Designing a minibinder for adenosylcobinamide kinase

The target is adenosylcobinamide kinase from Eubacteriales, possibly one domain of it: MLILVTGGSASGKSEYAEQCITMLHKGKNTLLYLATMQPYGEEGAARVEKHRKQRAQRHFDTLEWYQNLQEAPVPEHSDILLECMSNLAANEMFREEISPERIPVHIAECETRILDGVAHLLNACDNLVIVTNEVFSDTLSYDEFTLAYIQLLGHINAALAQMADEVVEVVYGIPVIHKQKAEIGEIKHETD

The starting binder, which is the first reference: MSRSERIKIMFQIIMAEVQEAKEEGFDLDNPEDREEFVERVKDKLEVYIEVDEEIIEQIIDLFL

The predicted pose of the binder on its target:
């Protein structure tokens, strides 16, 4: 099952996404937190270690993986919480120098790599919950690479929303369901 | 250092700092807390890159 969870950074989306994967989790599967935030410096490394310990208390194994999601060494029979697509998109978008005239092609190439990575996860796992941000240009004065990032993440989120079984936006801690598959429609049997 | 690498560092540090600020109890809707937060982000970024405060604030706003 694929669930896409979106919202602002203060929305409660991380808590909701953790509840989703925990509810889907089969006790025999690996419960995996896929962390995409790349640390910088000693403070970054200490923060990563603190978060690993906190997640272990909640029975998560942690994989820190920052780009090339297609190559991620995920266990068979896993339930994966990916947090978050916003970090992964930045890591992929800015992994190499970009000339301005190539921005449209570069966006398309990054989108393909990321979606191929998501397909890799879906083949290896039973359940996947992806946390993302909805980002919008509020002004026309954004730097051209910032605008490219906004466009890339928007394209990825749209593609993920089409692939997902459920799409949920969390606003002030309140889940707003935008897409939901009917459970009965998957089985096609008489009612009880 | 390449331009792409500088931009990557800005995004990664800012996203990490926004998350850290919430764990510390910063109220980024409070103007005084926001000003303190922006200065903290600027100081951390200046270790690696020459900073433009307007661009930093734009990236912060994407992830609030």
């Amino acid at each position: 099952m694929l669930i896409l969870v979106t919202g602002g950074s203060a929305s409660g989306k991380s808590e909701y996404a953790e509840q989703c994967i925990t509810m889907l989790h089969k006790g025999k599967n690996t419960l995996l937190y896929l962390a995409t935030m790349q640390p910088y410096g000693e403070e970054g490394a200490a923060r990563v270690e603190k978060h690993r310990k906190q997640r272990a208390q909640r029975h998560f194994d942690t994989l820190e993986w920052y780009q090339n999601l297609q190559e991620a060494p995920v266990p068979e029979h896993s339930d994966i919480l990916l947090e978050c697509m916003s970090n992964l998109a930045a890591n992929e978008m800015f992994r190499e120098e970009i000339s301005p005239e190539r921005i449209p092609v570069h966006i398309a190439e990054c989108e393909t790599r990321i979606l191929d990575g998501v397909a890799h996860l879906l083949n290896a796992c039973d359940n996947l919950v992806i946390v993302t941000n909805e980002v919008f240009s509020d002004t026309l004065s954004y730097d051209e690479f910032t605008l490219a990032y906004i466009q890339l993440l928007g394209h990825i989120n749209a593609a993920l929303a089409q692939m997902a079984d459920e799409v949920v936006e969390v606003v002030y801690g309140i889940p707003v369901i935008h897409k939901q598959k009917a459970e009965i429609g998957e089985i096609k049997h008489e009612t009880d | 250092m390449s331009r792409s690498e500088r931009i990557k560092i800005m995004f990664q540090i800012i996203m990490a700092e926004v998350q850290e600020a919430k764990e510390e109890g910063f109220d980024l809707d409070n103007p005084e807390d926001r000003e303190e937060f922006v200065e903290r982000v600027k100081d951390k970024l200046e270790v690696y890159i020459e900073v433009d405060e307007e661009i930093i604030e734009q990236i912060i706003d994407l992830f609030l």

All structures and outcomes here come from computation, and none has been measured.

Mutant 1. The binder mutations are Ser4 to Glu, Phe63 to Trp and Leu64 to Thr. Ser4 hydrogen-bonds to the target's Glu96–Ile98 loop, Phe63 rests on its Asn133 and Tyr149, and Leu64 grazes its Gly8. Together, the mutations sharply lower predicted affinity. Glu4 brings negative charge close to the target's Glu97, and Trp63 loses the Tyr149 contact; either could be costly.

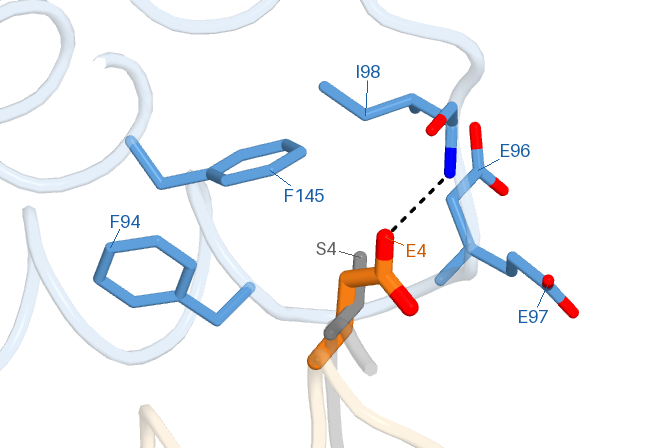
Ser4 to Glu near target Phe94 and Glu97, with the old side chain gray, the new one orange and target residues blue. Only one of the repeated predictions is pictured each time, with dashes for its possible hydrogen bonds; the text goes by what most predictions agree on, which may be fewer bonds.

Mutant 2. Binder Ser4 becomes Thr, and Glu5, which brushes the target's Phe94, becomes Asp. The predicted verdict is neutral, so the reference stands. Thr4 still touches Phe94 and hydrogen-bonds to the target's Ile98 backbone, while Asp5 makes no lasting contact. Such conservative swaps seem to disturb little.

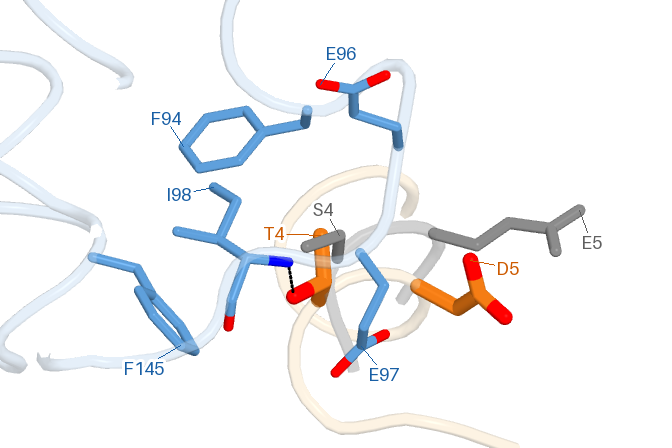
Ser4 to Thr and Glu5 to Asp near target Phe94, Glu97 and Ile98.

Mutant 3. Binder Leu62, lying against the target's Tyr142 and Ile150, becomes Ala, and its neighbor Phe63 becomes His. Predicted affinity falls. Ala62 reaches only Ile150, and His63 hydrogen-bonds to the target's Tyr149 but leaves Asn133. The added bond probably cannot repay the loss of hydrophobic surface.

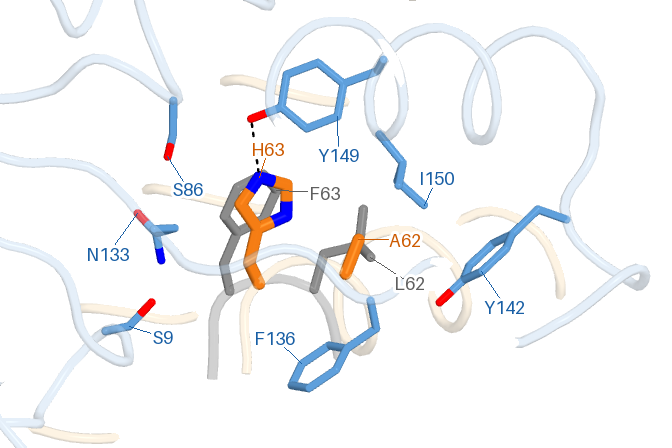
Leu62 to Ala and Phe63 to His near target Tyr142, Tyr149 and Ile150.

Mutant 4. The binder takes Lys8 to Gln and Glu23 to Lys. Lys8 lies along the target's Asn91 and Phe94, and Glu23 hydrogen-bonds to its His51. This form is predicted to perform worse than the reference. Gln8 finds the target's Gln38, but Lys23 has no stable partner, and binder Glu20 loses its salt bridge to target Arg47. A positive charge may be unwelcome so near that arginine.

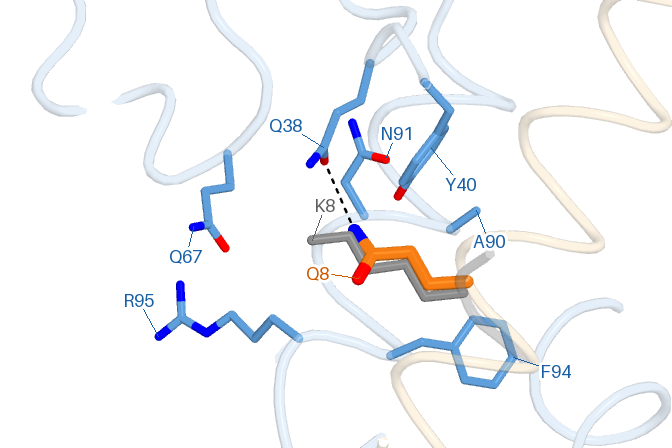
Lys8 to Gln near target Gln38, Asn91 and Phe94.

Mutant 5. The only mutation is binder Phe63, in contact with the target's Asn133 and Tyr149, to Tyr. In predicted binding, it ties with the reference and is not kept. Tyr63 preserves both contacts and adds a hydrogen bond to Tyr149. Burying a hydroxyl means stripping away its water, which may cancel the benefit.

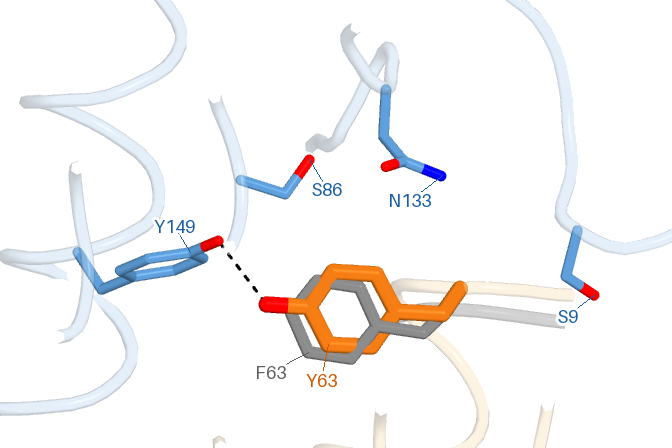
Phe63 to Tyr near target Asn133 and Tyr149.

Mutant 6. Binder Glu23, the hydrogen-bond partner of the target's His51, is shortened to Asp. This raises predicted affinity, and the mutant becomes the reference. Asp23 itself hardly reaches His51, so its own contacts do not explain the gain. Elsewhere, binder Arg3 pairs with target Glu144 and binder Gln19 meets target Met37, although the Glu20 salt bridge is lost.

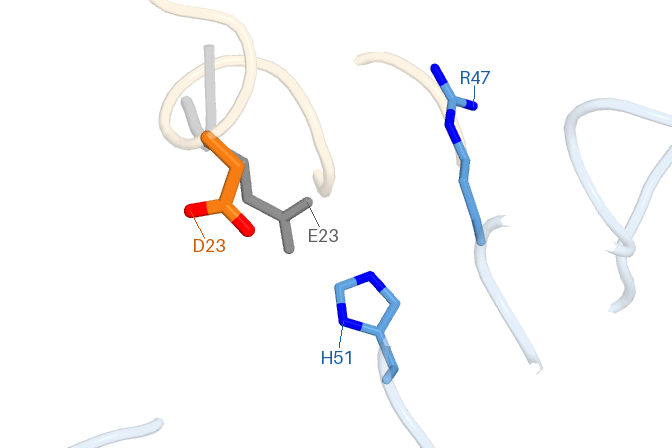
Glu23 to Asp near target Arg47 and His51.

Mutant 7. Binder Met15, which sits against the target's Ser86 and Asn87, becomes Gln. The predicted verdict is a loss. Gln15 hydrogen-bonds to Asn87 but no longer touches Ser86. In this setting, a polar amide may be a poor trade for methionine's flexible, nonpolar packing.

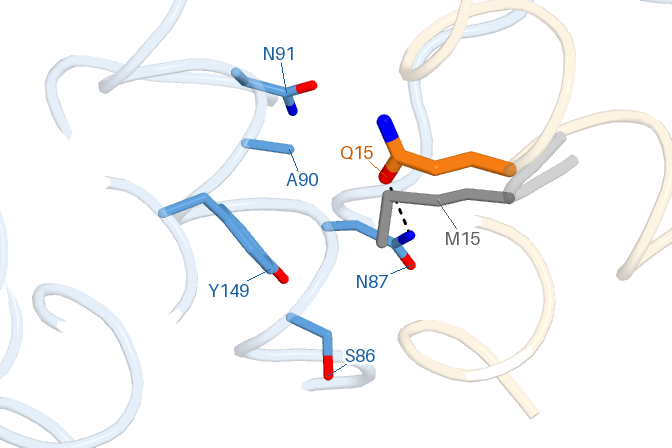
Met15 to Gln near target Ser86 and Asn87.

Mutant 8. The binder takes Lys8 to Asp and Gln58 to Val; the old residues touch the target's Phe94 and Tyr142, respectively. Predicted affinity rises, and both mutations enter the reference. Each position keeps its partner, but the binder shifts, bringing its Met15 onto target Met37 and its Asp23 onto target Arg47. Nonpolar valine plausibly suits the tyrosine ring, though neither mutation is tested alone.

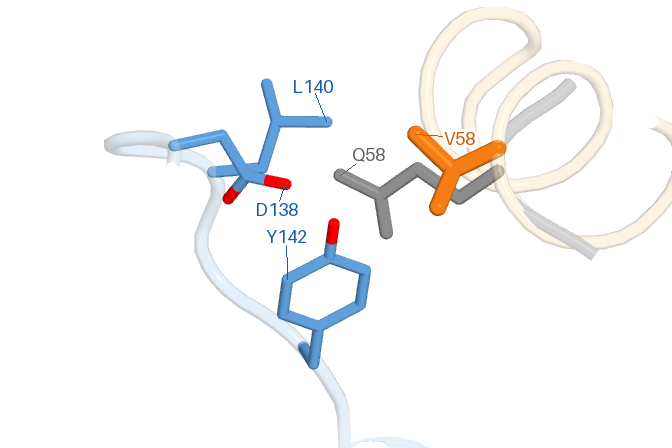
Gln58 to Val near target Leu140 and Tyr142, with the old binder laid onto the new pose.

Mutant 9. The binder's terminal Leu64 becomes Phe. In the current pose, Leu64 touches the target's Ser9, and its backbone hydrogen-bonds to the target's Lys13 and Asn133. The Phe form is predicted to perform far worse than the reference. Its backbone bonds to Ser9 instead, the binder moves, and distant binder Ser4 loses target Ile98 and Phe145. The rigid ring probably does not fit where the chain end was anchored.

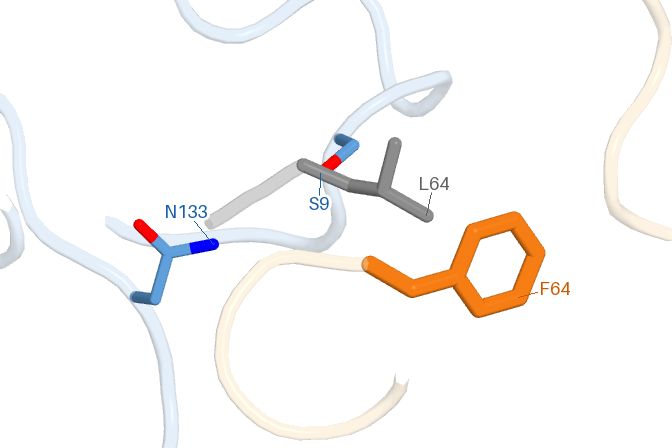
Leu64 to Phe near target Ser9 and Asn133.

Mutant 10. The binder mutations are Ser4 to Phe, Met15 to Gln and Leu64 to Ala. Ser4 touches the target's Ile98 and Phe145, Met15 its Met37, Asn87 and Ala90, and Leu64 its Ser9. Predicted binding favors the mutant, so all three carry forward. Phe4 spreads across the target's Phe94, Glu96, Glu97, Ile98 and Phe145, Gln15 hydrogen-bonds to Asn87, and Ala64 keeps the terminal bonds. Filling that largely hydrophobic patch is a plausible source of the gain, but it is not isolated. Gln15, unfavorable alone earlier, may simply be a passenger.

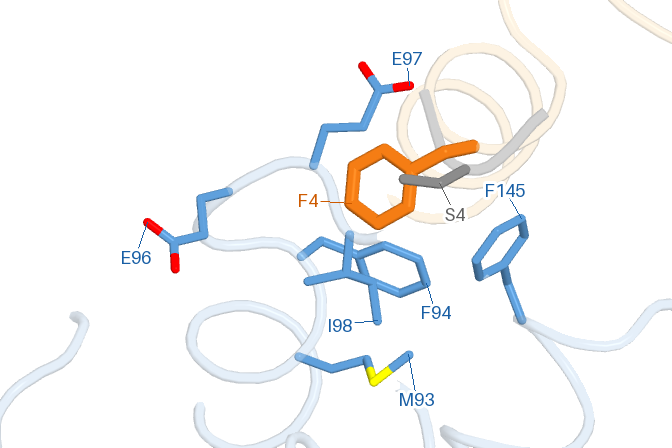
Ser4 to Phe near target Phe94, Ile98 and Phe145.

Mutant 11. The binder takes Ile7 to Ala, Phe63 to Met and Ala64 to Gln. Ile7 contacts the target's Phe94, Asp143 and Phe145; Phe63 now nestles among its Ser86, Asn87, Ala90 and Tyr149; and Ala64 touches its Ser9. The combination lowers predicted affinity. Ala7 retains only Phe94, and Met63 only Ser86 and Tyr149. Gln64 adds hydrogen bonds to Ser9, apparently too little to offset the thinner packing.

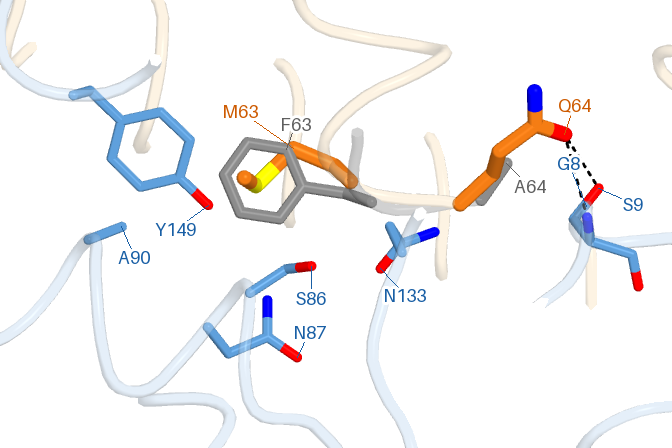
Phe63 to Met and Ala64 to Gln near target Ser9, Ser86 and Tyr149.

Mutant 12. Binder Leu28, a loop residue just grazing the target's Ser9, becomes Tyr, and Phe63, in its pocket by target Tyr149, becomes Glu. The predicted verdict is a heavy loss. The complex cannot be modelled reliably, so there are no contacts to interpret. A charge in place of the packed ring is a likely problem, though Tyr28 may contribute.

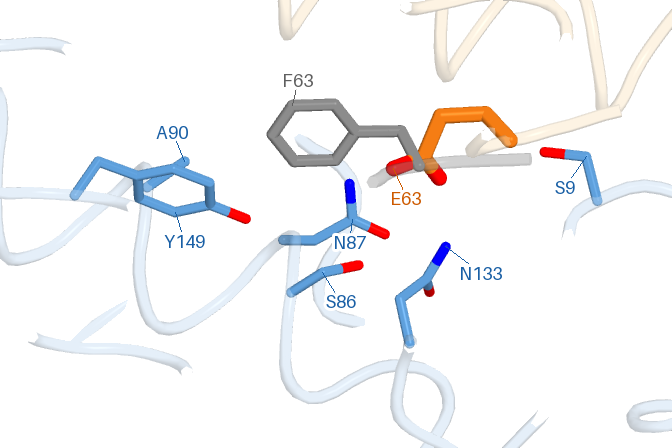
Phe63 to Glu near target Ser86, Ala90 and Tyr149.

Mutant 13. Binder Gln19, which touches the target's Met37 and His51, becomes Ile, and the pocket residue Phe63 becomes Ala. Predicted affinity drops. Ile19 keeps only Met37, Ala63 gives up the ring's packing, and binder Glu20 and Asp23 lose their salt bridges to target Arg47. Both the emptied pocket and the broken charge pairs could matter.

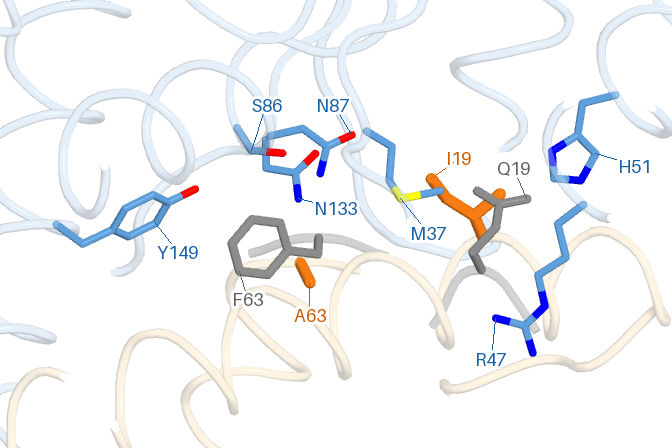
Gln19 to Ile and Phe63 to Ala near target Met37, His51 and Tyr149.

Mutant 14. The binder takes Arg3 to Tyr and Leu62 to Trp. Arg3 forms a salt bridge with the target's Glu144, and Leu62 leans on its Tyr149. This form is expected to bind less well than the reference. Tyr3 cannot keep the bridge. Trp62 reaches the target's Val135, Thr146 and Ile150, but binder Val58 and Ile59 lose their holds on target Tyr142 and Thr146, suggesting that the bulky ring displaces its neighbors.

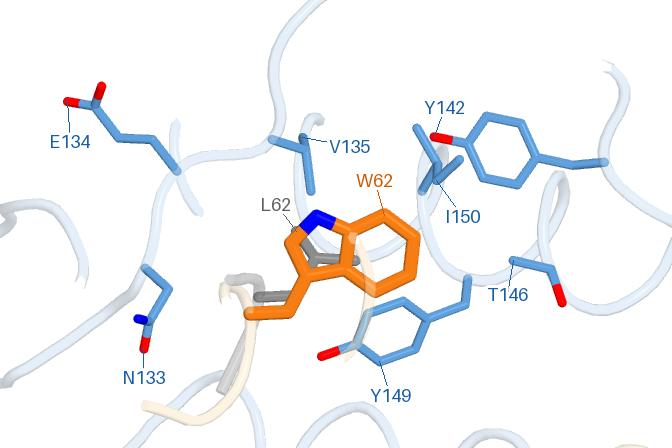
Leu62 to Trp near target Val135, Thr146, Tyr149 and Ile150.

Mutant 15. The binder mutations are Ala16 to Tyr, Asp29 to Asn and Leu62 to Phe. Ala16 touches the target's Tyr40, Asp29 skims its Ser9 and Ala10, and Leu62 meets its Tyr149. The predicted advantage goes to the reference. Tyr16 leaves Tyr40 for the target's Glu43 and Arg47, Asn29 bonds to the Ser9 backbone, and Phe62 adds target Val135 and Ile150. These mostly richer contacts do not explain the loss.

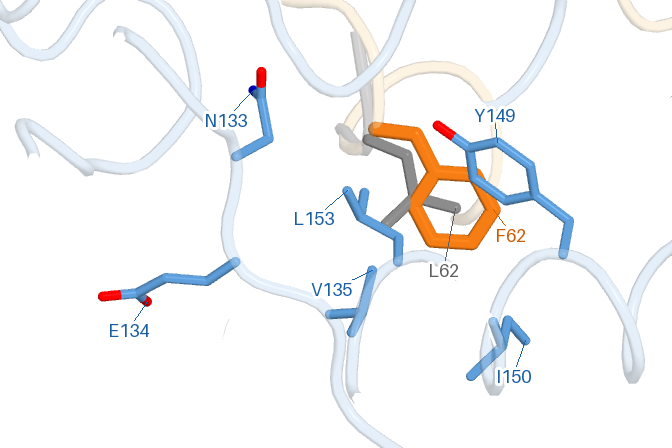
Leu62 to Phe near target Val135, Tyr149 and Ile150.

Mutant 16. Binder Ala16, against the target's Tyr40, becomes Gln, and Ala64, against its Ser9, becomes Gly. Predicted affinity stays at baseline, and the reference is unchanged. Gln16 still touches Tyr40, while Gly64 loses Ser9 but keeps its bonds to the target's Lys13 and Asn133. The terminal anchor thus seems to depend mainly on backbone atoms.

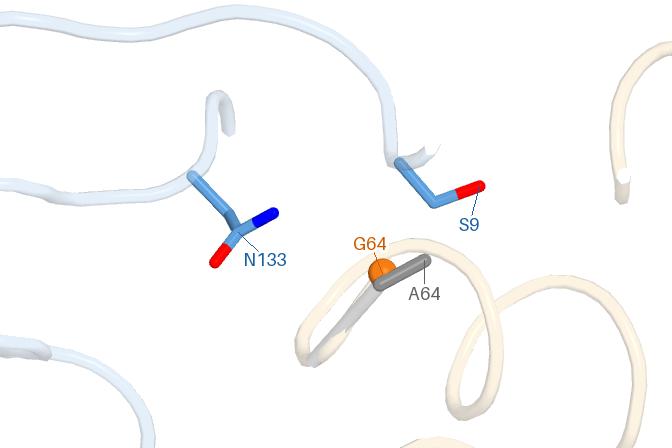
Ala64 to Gly near target Ser9 and Asn133.

Mutant 17. Binder Gln12, which lies against the target's Tyr40, becomes Glu. The predicted verdict is a large loss. Glu12 still touches Tyr40, but binder Ala16 slips off that ring and binder Glu54 leaves target Leu140. Since Glu and Gln have nearly the same shape, the likely cause is a charge placed in the interface without a partner.

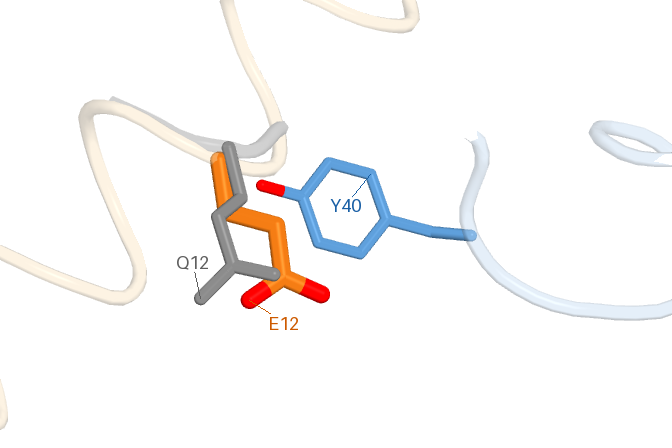
Gln12 to Glu beside target Tyr40.

The best design overall is mutant 10, predicted to bind far better than the start. It has a confidently modelled interface and carries Ser4 to Phe, Lys8 to Asp, Met15 to Gln, Glu23 to Asp, Gln58 to Val and Leu64 to Ala.

Its sequence is: MSRFERIDIMFQIIQAEVQEAKDEGFDLDNPEDREEFVERVKDKLEVYIEVDEEIIEVIIDLFA

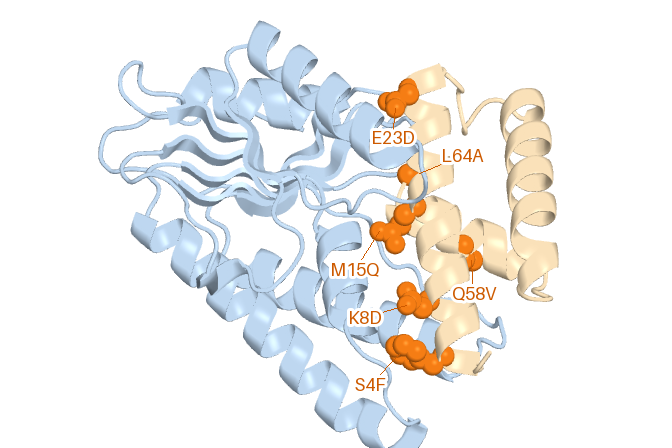
The whole final complex, with the target pale blue, the binder pale orange and side chains that differ from the start as orange spheres.

The predictions favor hydrophobic packing from two binder helices. On the first, Phe4, Ile7 and Phe11 cover the target's surface around Phe94 and Phe145. On the third, Val58 meets target Tyr142, while a medium-sized Leu62 and a Phe or Tyr at 63 meet target Tyr149. Around these, the favored binder has neutral Gln12 on target Tyr40, Arg3 opposite target Glu144, and acidic residues at 20 and 23 facing target Arg47. A small residue at 64 lets the binder's backbone reach target Lys13 and Asn133.

The clearest things to avoid, each tested alone, are Glu at binder position 12 and Phe at 64. Combined mutations also caution against Glu at 4, Lys at 23, Ala or large rings at 62, and replacing Phe63 with anything tried other than Tyr. Extra hydrogen bonds are no sure route to better predicted binding, especially when they cost packing.